Substitutions in a minibinder against lipoprotein signal peptidase

The site on this target, designated lipoprotein signal peptidase, is a long surface on which nonpolar side chains are interspersed with charged ones, mostly acidic. A binder must cover the nonpolar parts while compensating the polar groups it shields from water. All structures and changes in binding described here are computed, and none has been confirmed by measurement.

Target sequence: MQLTDEVVISQTENWVERFIVGLSVCPFAKREVERQSIRSIVIRTKKNDVALQELMNEINWLDQNPETETTLVIFPTLLADFHRYLDFVELAEELMYQQGCEGVYQLATFHPNYCFSGAEPSDVSNYTNRSPYPMLHILREQSVEKAIEHYGDTSTIPDRNIELMEEKGEAELEKLMKTCMELNSPS

Starting 66-residue binder: MEKRPLTEQEKRRLRILRFMGSGATEDDVLGHPRRINPELYTPNYEELKEIVRFFVENEIFKKYKR

Structure prediction before any mutation:
Amino acid sequence: MQLTDEVVISQTENWVERFIVGLSVCPFAKREVERQSIRSIVIRTKKNDVALQELMNEINWLDQNPETETTLVIFPTLLADFHRYLDFVELAEELMYQQGCEGVYQLATFHPNYCFSGAEPSDVSNYTNRSPYPMLHILREQSVEKAIEHYGDTSTIPDRNIELMEEKGEAELEKLMKTCMELNSPS
Amino acid sequence: MEKRPLTEQEKRRLRILRFMGSGATEDDVLGHPRRINPELYTPNYEELKEIVRFFVENEIFKKYKR
Repeated sequence: MQLTDEVVISQTENWVERFIVGLSVCPFAKREVERQSIRSIVIRTKKNDVALQELMNEINWLDQNPETETTLVIFPTLLADFHRYLDFVELAEELMYQQGCEGVYQLATFHPNYCFSGAEPSDVSNYTNRSPYPMLHILREQSVEKAIEHYGDTSTIPDRNIELMEEKGEAELEKLMKTCMELNSPS
Repeated sequence: MEKRPLTEQEKRRLRILRFMGSGATEDDVLGHPRRINPELYTPNYEELKEIVRFFVENEIFKKYKR
């Protein structure tokens, strides 16, 4: 059964609110949720060139819409295989570099099967980057740098998050993820 | 492969990713693992590379450059 864009976006927004903000994974996200400055779009095309074009069109949209802080670009169909997702990201980043986005925009990567370099797929530390769907988070580098300056000491965030994932454990983290996908049972 | 110091750009990328809550380490930004070992790319990588080349050569998105 094919879920609508609205359902896919709602599931992703639940994940941001309940997982990312709810577990305090990202200090920046709480502010942006409260300000309603996070845009979400769905790319359903099965053509790689159309997907890359739509991604770059979204960067242009962000240039023209400064009140929107970030965009979550969601791929419910095209990038299900994590290694194909990584290939796509590699070339998307090359395209962005060639188009002058260095220092302006950066992609944060998320995938249901995310696995960090050197980690085992079973490592719970991977959950900082596991999402309901393959996804790219377009960040404004200057805006995030300002947030870092105001936050103060950011050096403990990675270890704190990893410790939290280890304390929760895989079963609880999977349950939370499943709950985020259940729009008719919001507990 | 011997690890080299991160470039200033790689340091900035890692700092931003970690602030955003990522568990990324230097290994996740240092010379991007797939660039270092191209055998990790899937068969569709060449298609993607040709698409990117086409976009660059035809200046489709150049309006972001100064």

Each step modifies the running best, initially the starting binder, and is compared with it. Substitutions always refer to the binder.

Step 1 is R34→K, in helix 3. Binding-wise, the variant is predicted to be improved, and it becomes the running best. Lysine keeps the salt bridge to target D87 and the packing on L86, but loses arginine's hydrogen bond to target H83. Elsewhere, binder L48 gains target L52 and binder Y64 gains a backbone bond to target Q99. The benefit may be indirect, since the local contacts do not explain it.

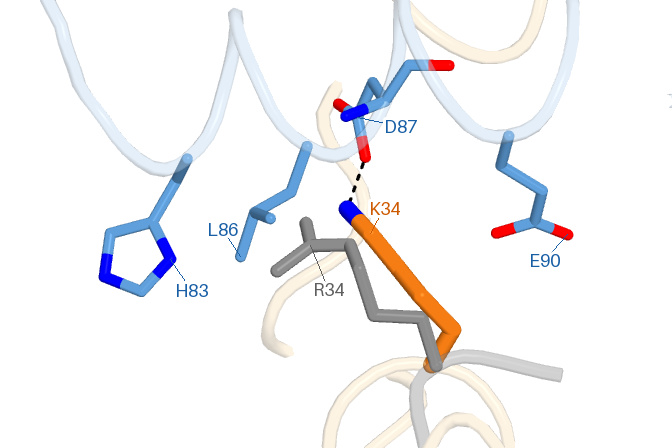
R34→K beside target H83, L86, D87 and E90, with the old side chain gray, the new one orange and target residues blue. Dashes in these pictures mark polar contacts in a single prediction; some don't hold up in repeat predictions, and the text doesn't count them.

Step 2 scores E47→T, in helix 4, against the running best. Its predicted binding is worse. Glutamate only grazes target N48, and threonine makes no stable contact. Nearby, binder N44 loses its hydrogen bond to target N48, and binder Y45 loses target D87 and E90. A β-branched residue may suit this helix poorly and unsettle its neighbours.

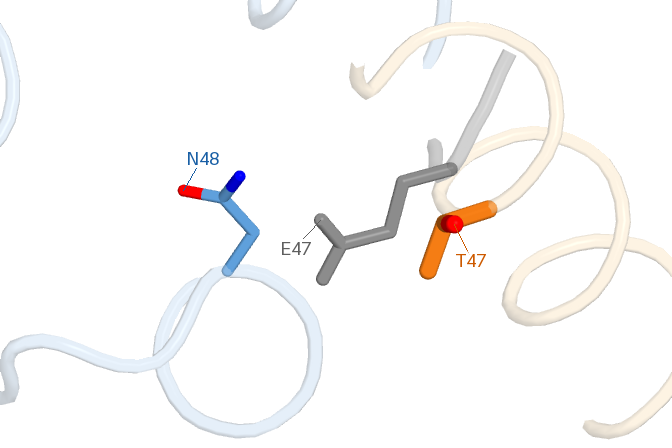
E47→T near target N48.

In step 3, P43→D/N44→Q boosts modelled binding, and both substitutions are carried forward. The loop proline has no stable partner, whereas aspartate forms a salt bridge with target R84. Glutamine, in helix 4, keeps asparagine's hydrogen bond to target N48 and its packing on R84. The new charge pair is a plausible cause, although neither substitution is tested alone.

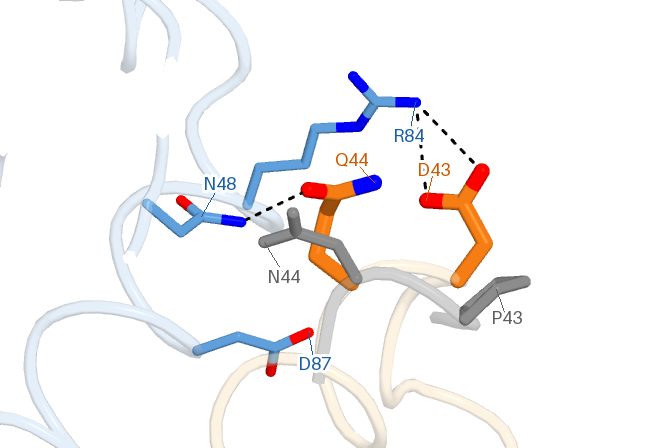
P43→D/N44→Q with target N48, R84 and D87.

Step 4 gives the F19→D/K62→L variant, which is expected to be a worse binder than the running best. In helix 1, F19 fills a largely nonpolar pocket formed by target P27, F28, V144, A147, I148, Y151, T154 and I157. Aspartate reaches only I148 and T154, hydrogen-bonding to the latter, and places a charge in hydrophobic surroundings. In the binder's tail, L62 gives up lysine's salt bridge to target D63 and its backbone bond to Q99. Either loss could contribute.

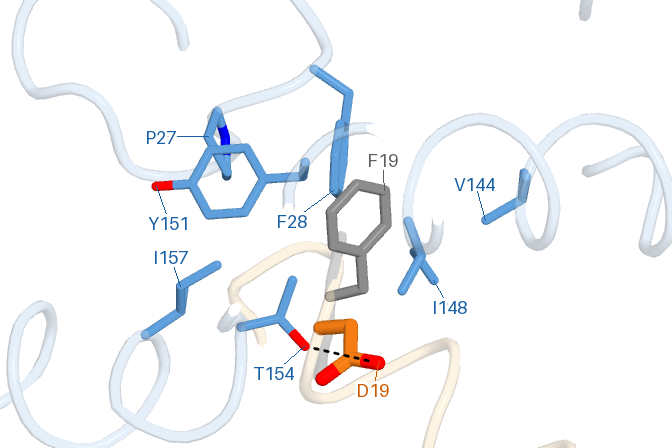
F19→D with target P27, F28, V144, I148, Y151, T154 and I157.

Per the model, T42→I/Y45→R in step 5 probably impairs recognition of the target. Loop residue T42 packs on target H83, R84 and D87 and hydrogen-bonds to D87 through both backbone and side chain. Isoleucine, lacking the hydroxyl, keeps none of this. R45 forms salt bridges with target D87 and E90 but loses tyrosine's packing on L91, while binder K34 loses its bridge to D87. The added charge pairs apparently do not repay these losses.

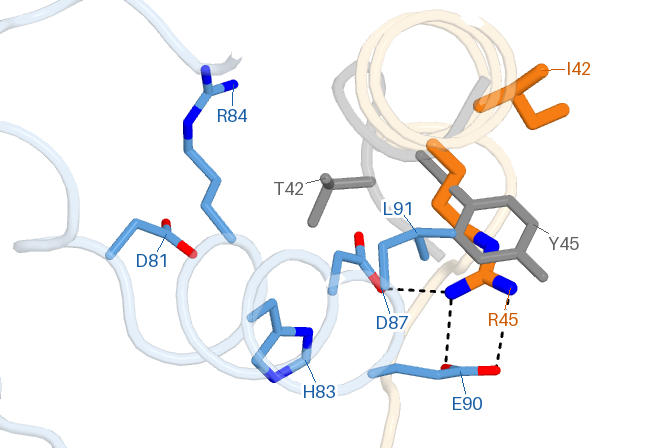
T42→I/Y45→R with target H83, R84, D87, E90 and L91.

Step 6 is G23→V, in the loop after helix 1. Predicted binding is essentially unchanged, and glycine is retained. Valine trades the backbone hydrogen bond to target T128 for packing on F116, S125, P158 and I162, while binder F19 loses target I157. There is room for a side chain, but the gains and losses seem to cancel.

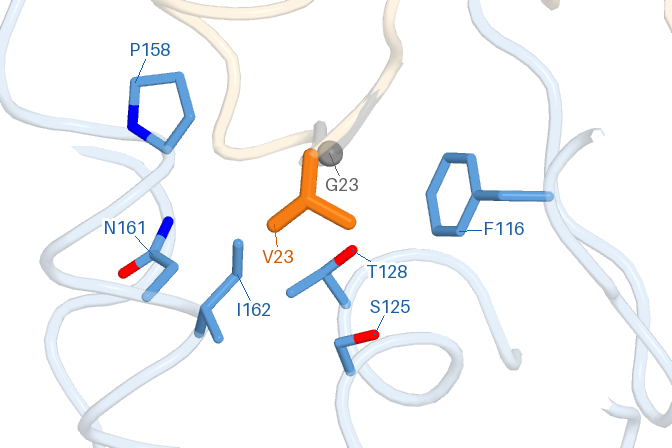
G23→V with target F116, S125, T128, P158 and I162.

Step 7 compares R15→H/Y64→F with the running best. The computed binding is about equivalent, and neither substitution is kept. H15 exchanges a salt bridge with target E145 for packing on I148, and binder R12 takes up the bridge. F64 loses tyrosine's hydrogen bond to the backbone of target N60 but still packs on I59, D63, Q99, C101 and Y105, suggesting that the ring matters more than its hydroxyl.

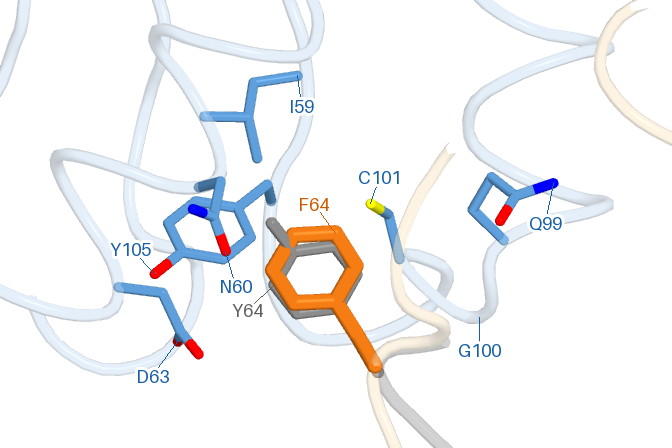
Y64→F with target I59, N60, D63, Q99, C101 and Y105.

In step 8, F19→L/K63→A is predicted to reduce binding. Leucine is nonpolar but smaller than phenylalanine, and it no longer reaches target P27, V144 or I157. Binder I16, L17 and M20 each lose contact too. A63 lacks lysine's hydrogen bond to the backbone of target Q98 and only brushes Q99. An underfilled pocket is a reasonable explanation, but the tail may share responsibility.

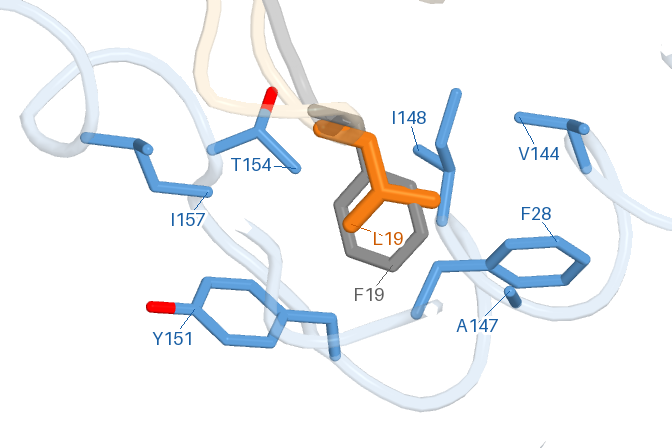
F19→L with target F28, V144, A147, I148, Y151 and I157.

Step 9 gives H32→Q/P33→H, in helix 3, which is modelled as a better binder and replaces the running best. Q32 gives up histidine's packing on target L86 and lies just within reach of S117. H33 packs on target S117, as proline does, and adds a backbone hydrogen bond to it. Binder L40 also gains target H83. Removing proline frees a backbone NH and relaxes the local geometry, which may help, although the two effects are not separated.

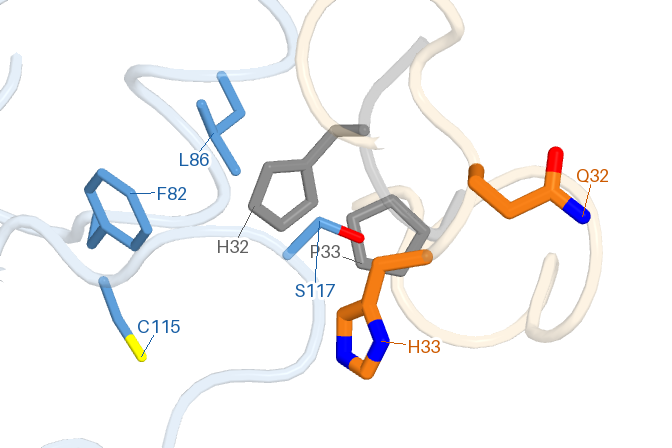
H32→Q/P33→H with target F82, L86, C115 and S117.

Per the model, I16→P/D27→T in step 10 probably impairs recognition severely. The binder shifts on the target. I16 packs on target Q106, E141, V144 and E145, whereas P16 lies against F116. Position 27, in helix 2, moves from a marginal contact with target S117 to packing on V89 and E93, and binder R13 loses its salt bridge to E93. Proline plausibly distorts helix 1, though T27 may also contribute.

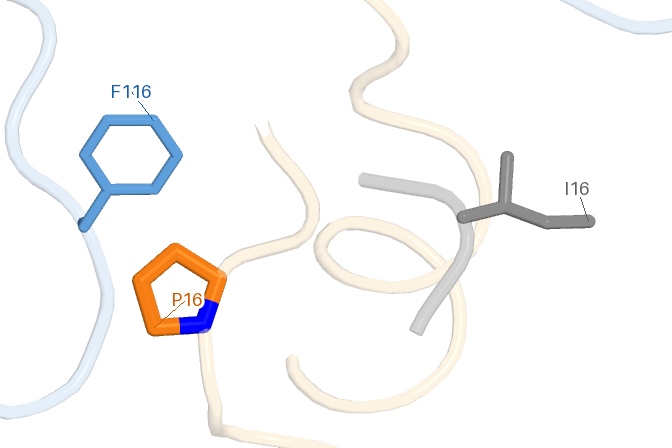
I16→P with target F116, the old binder being superimposed on the new pose.

Step 11 is I16→L/K34→E. Binding is predicted to be impaired. Leucine contacts the same target residues as isoleucine. E34, however, loses the salt bridge to target D87, the packing on L86 and a hydrogen bond to the H83 backbone, and binder H33 loses its bond to target S117. Charge reversal beside D87 is the likelier cause, although leucine is not tested alone.

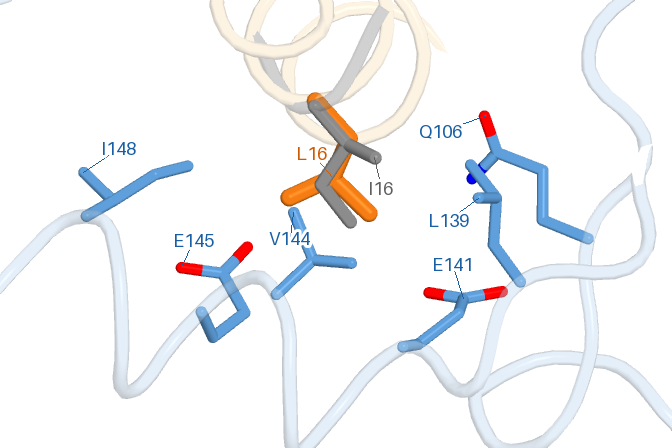
I16→L with target Q106, E141, V144 and E145.

Step 12 scores Y41→R/Q44→N against the running best, and its computed binding is worse. In the loop, Y41 both packs on and hydrogen-bonds to target E90, while arginine offers only a salt bridge. N44 keeps glutamine's contacts and adds a hydrogen bond to target R84. Binder H33, K34 and T42 each lose an interaction, so the new polar pairings may come at the expense of overall fit.

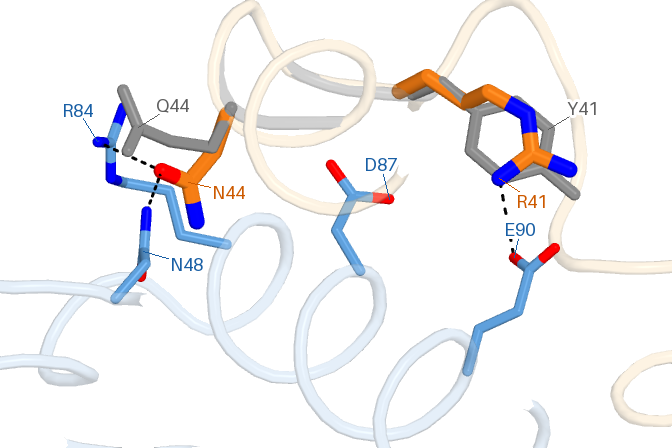
Y41→R/Q44→N with target N48, R84, D87 and E90.

In step 13, F19→L/G21→V sharply reduces modelled binding. Leucine now touches only target F28, I148 and I157. V21 replaces glycine's backbone bond to target N161 with packing on A108, Y114, F116 and N129, and binder M20 loses target F28 and V144. The drop exceeds that of step 8, which also contains L19, hinting that valine disturbs the turn after helix 1.

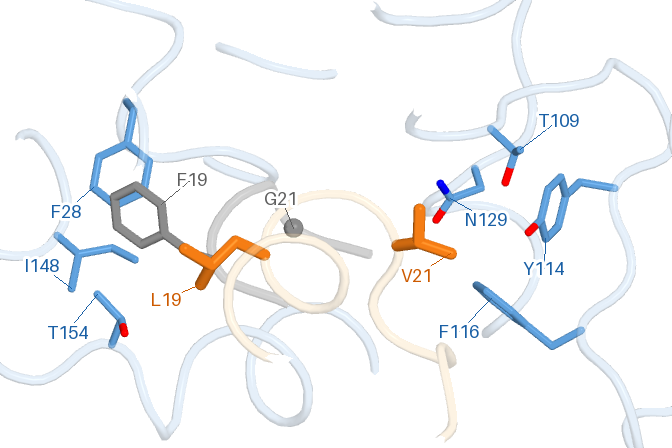
F19→L/G21→V with target F28, Y114, F116, N129 and I148.

Step 14 gives the D43→G/F55→A variant, expected to be a far worse binder than the running best. Glycine removes the salt bridge to target R84, and alanine removes the ring that packs on target D49 and L95. Neither new residue holds a stable contact. Helix 4 probably loses support at both ends, in unknown proportions.

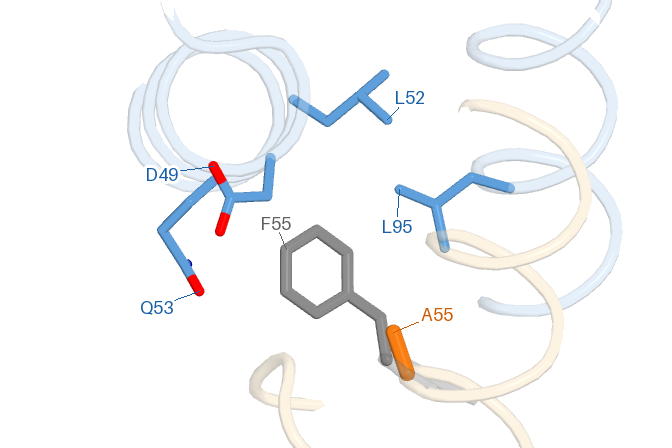
F55→A with target D49, L52, Q53 and L95.

Per the model, I16→V/D43→R in step 15 probably weakens recognition greatly. The shorter valine keeps target Q106 and V144 but loses E141 and E145. R43 finds no stable partner and puts a positive charge where aspartate pairs with target R84. Reduced packing and charge repulsion may both be involved.

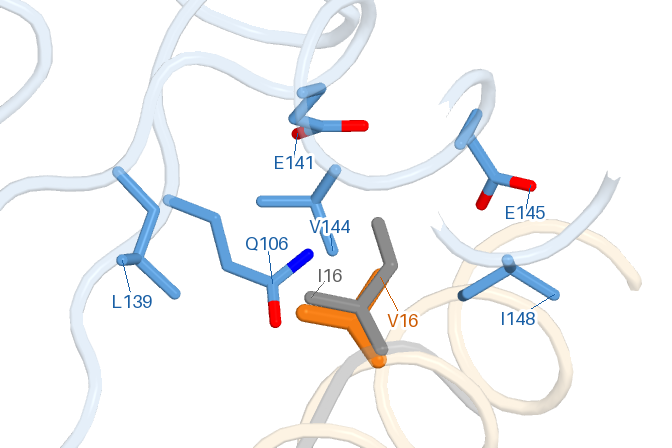
I16→V with target Q106, E141, V144 and E145.

Step 16 is R12→Q, in helix 1. Predicted binding is about the same, and arginine stays. Glutamine loses the salt bridge to target E141 but still packs on E145 and hydrogen-bonds to it, while binder R15 loses its bridge to E145. A neutral polar side chain seems sufficient here.

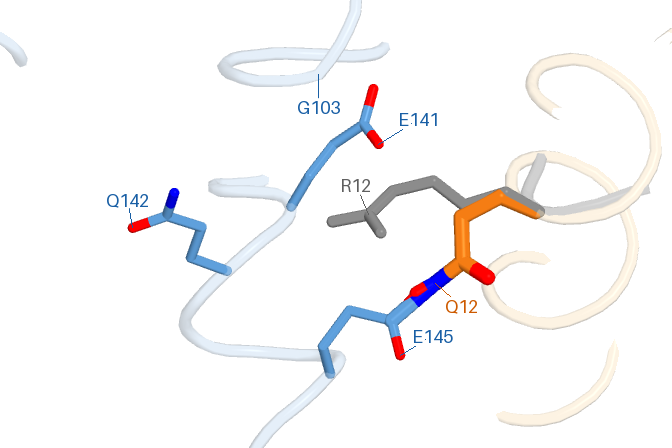
R12→Q with target E141, Q142 and E145.

Step 17 compares D28→E, in helix 2, with the running best. Its binding is predicted to be worse. Glutamate keeps the packing on target F116 and the hydrogen bond to the S117 backbone, but no longer packs on S117. The extra methylene may loosen the fit, although the contacts reveal little else.

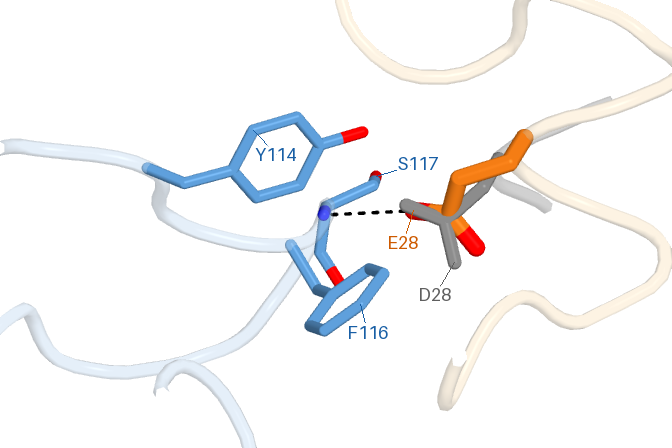
D28→E with target Y114, F116 and S117.

In step 18, Y45→F does not appreciably alter computed binding, and tyrosine is retained. Phenylalanine loses the hydrogen bond to target E90 but preserves the packing on D87, E90 and L91. The hydroxyl therefore appears dispensable.

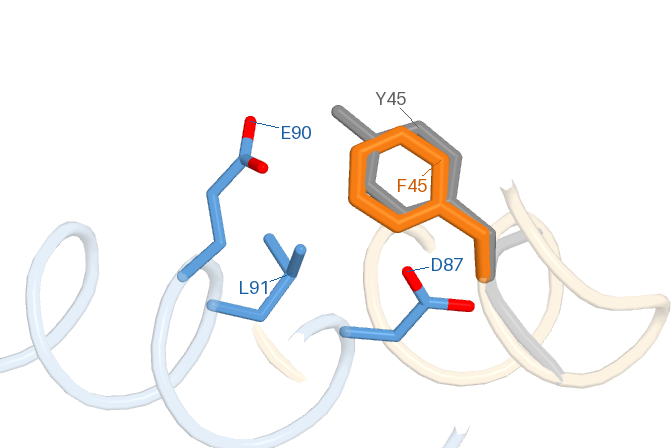
Y45→F with target D87, E90 and L91.

The overall best is the design from step 9. It carries H32→Q/P33→H/R34→K/P43→D/N44→Q and is predicted to bind far better than the starting binder, with a confidently modelled interface.

Final binder: MEKRPLTEQEKRRLRILRFMGSGATEDDVLGQHKRINPELYTDQYEELKEIVRFFVENEIFKKYKR

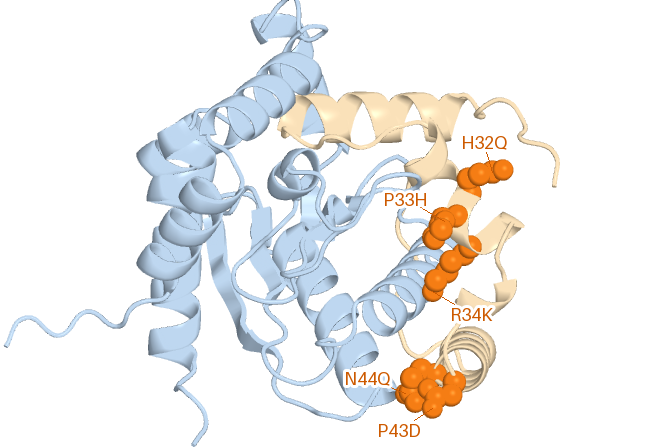
The final complex, with the target pale blue, the binder pale orange and side chains differing from the start shown as orange spheres.

The predictions favor a binder that keeps bulky nonpolar side chains at I16, F19 and F55, with F19 filling the pocket around target F28 and I148. Binder M20, L48, V52 and F61 extend this packing but are untested. Rings suit binder positions 45 and 64, apparently with or without a hydroxyl, whereas positions 12, 15 and 23 tolerate the alternatives tried.

Among polar contacts, the predictions favor binder K34 and T42 against target D87, binder D43 against target R84, and binder Y41 against target E90. The short D28 and the Q32/H33 pair suit the target's S117 loop, and Q44 is favored together with D43. They argue against proline within helix 1, valine at 21, threonine at 47, a smaller or charged residue at 19, and reversed charges at 34 or 43. Most of these preferences are inferred from paired substitutions, so the contribution of each position remains uncertain.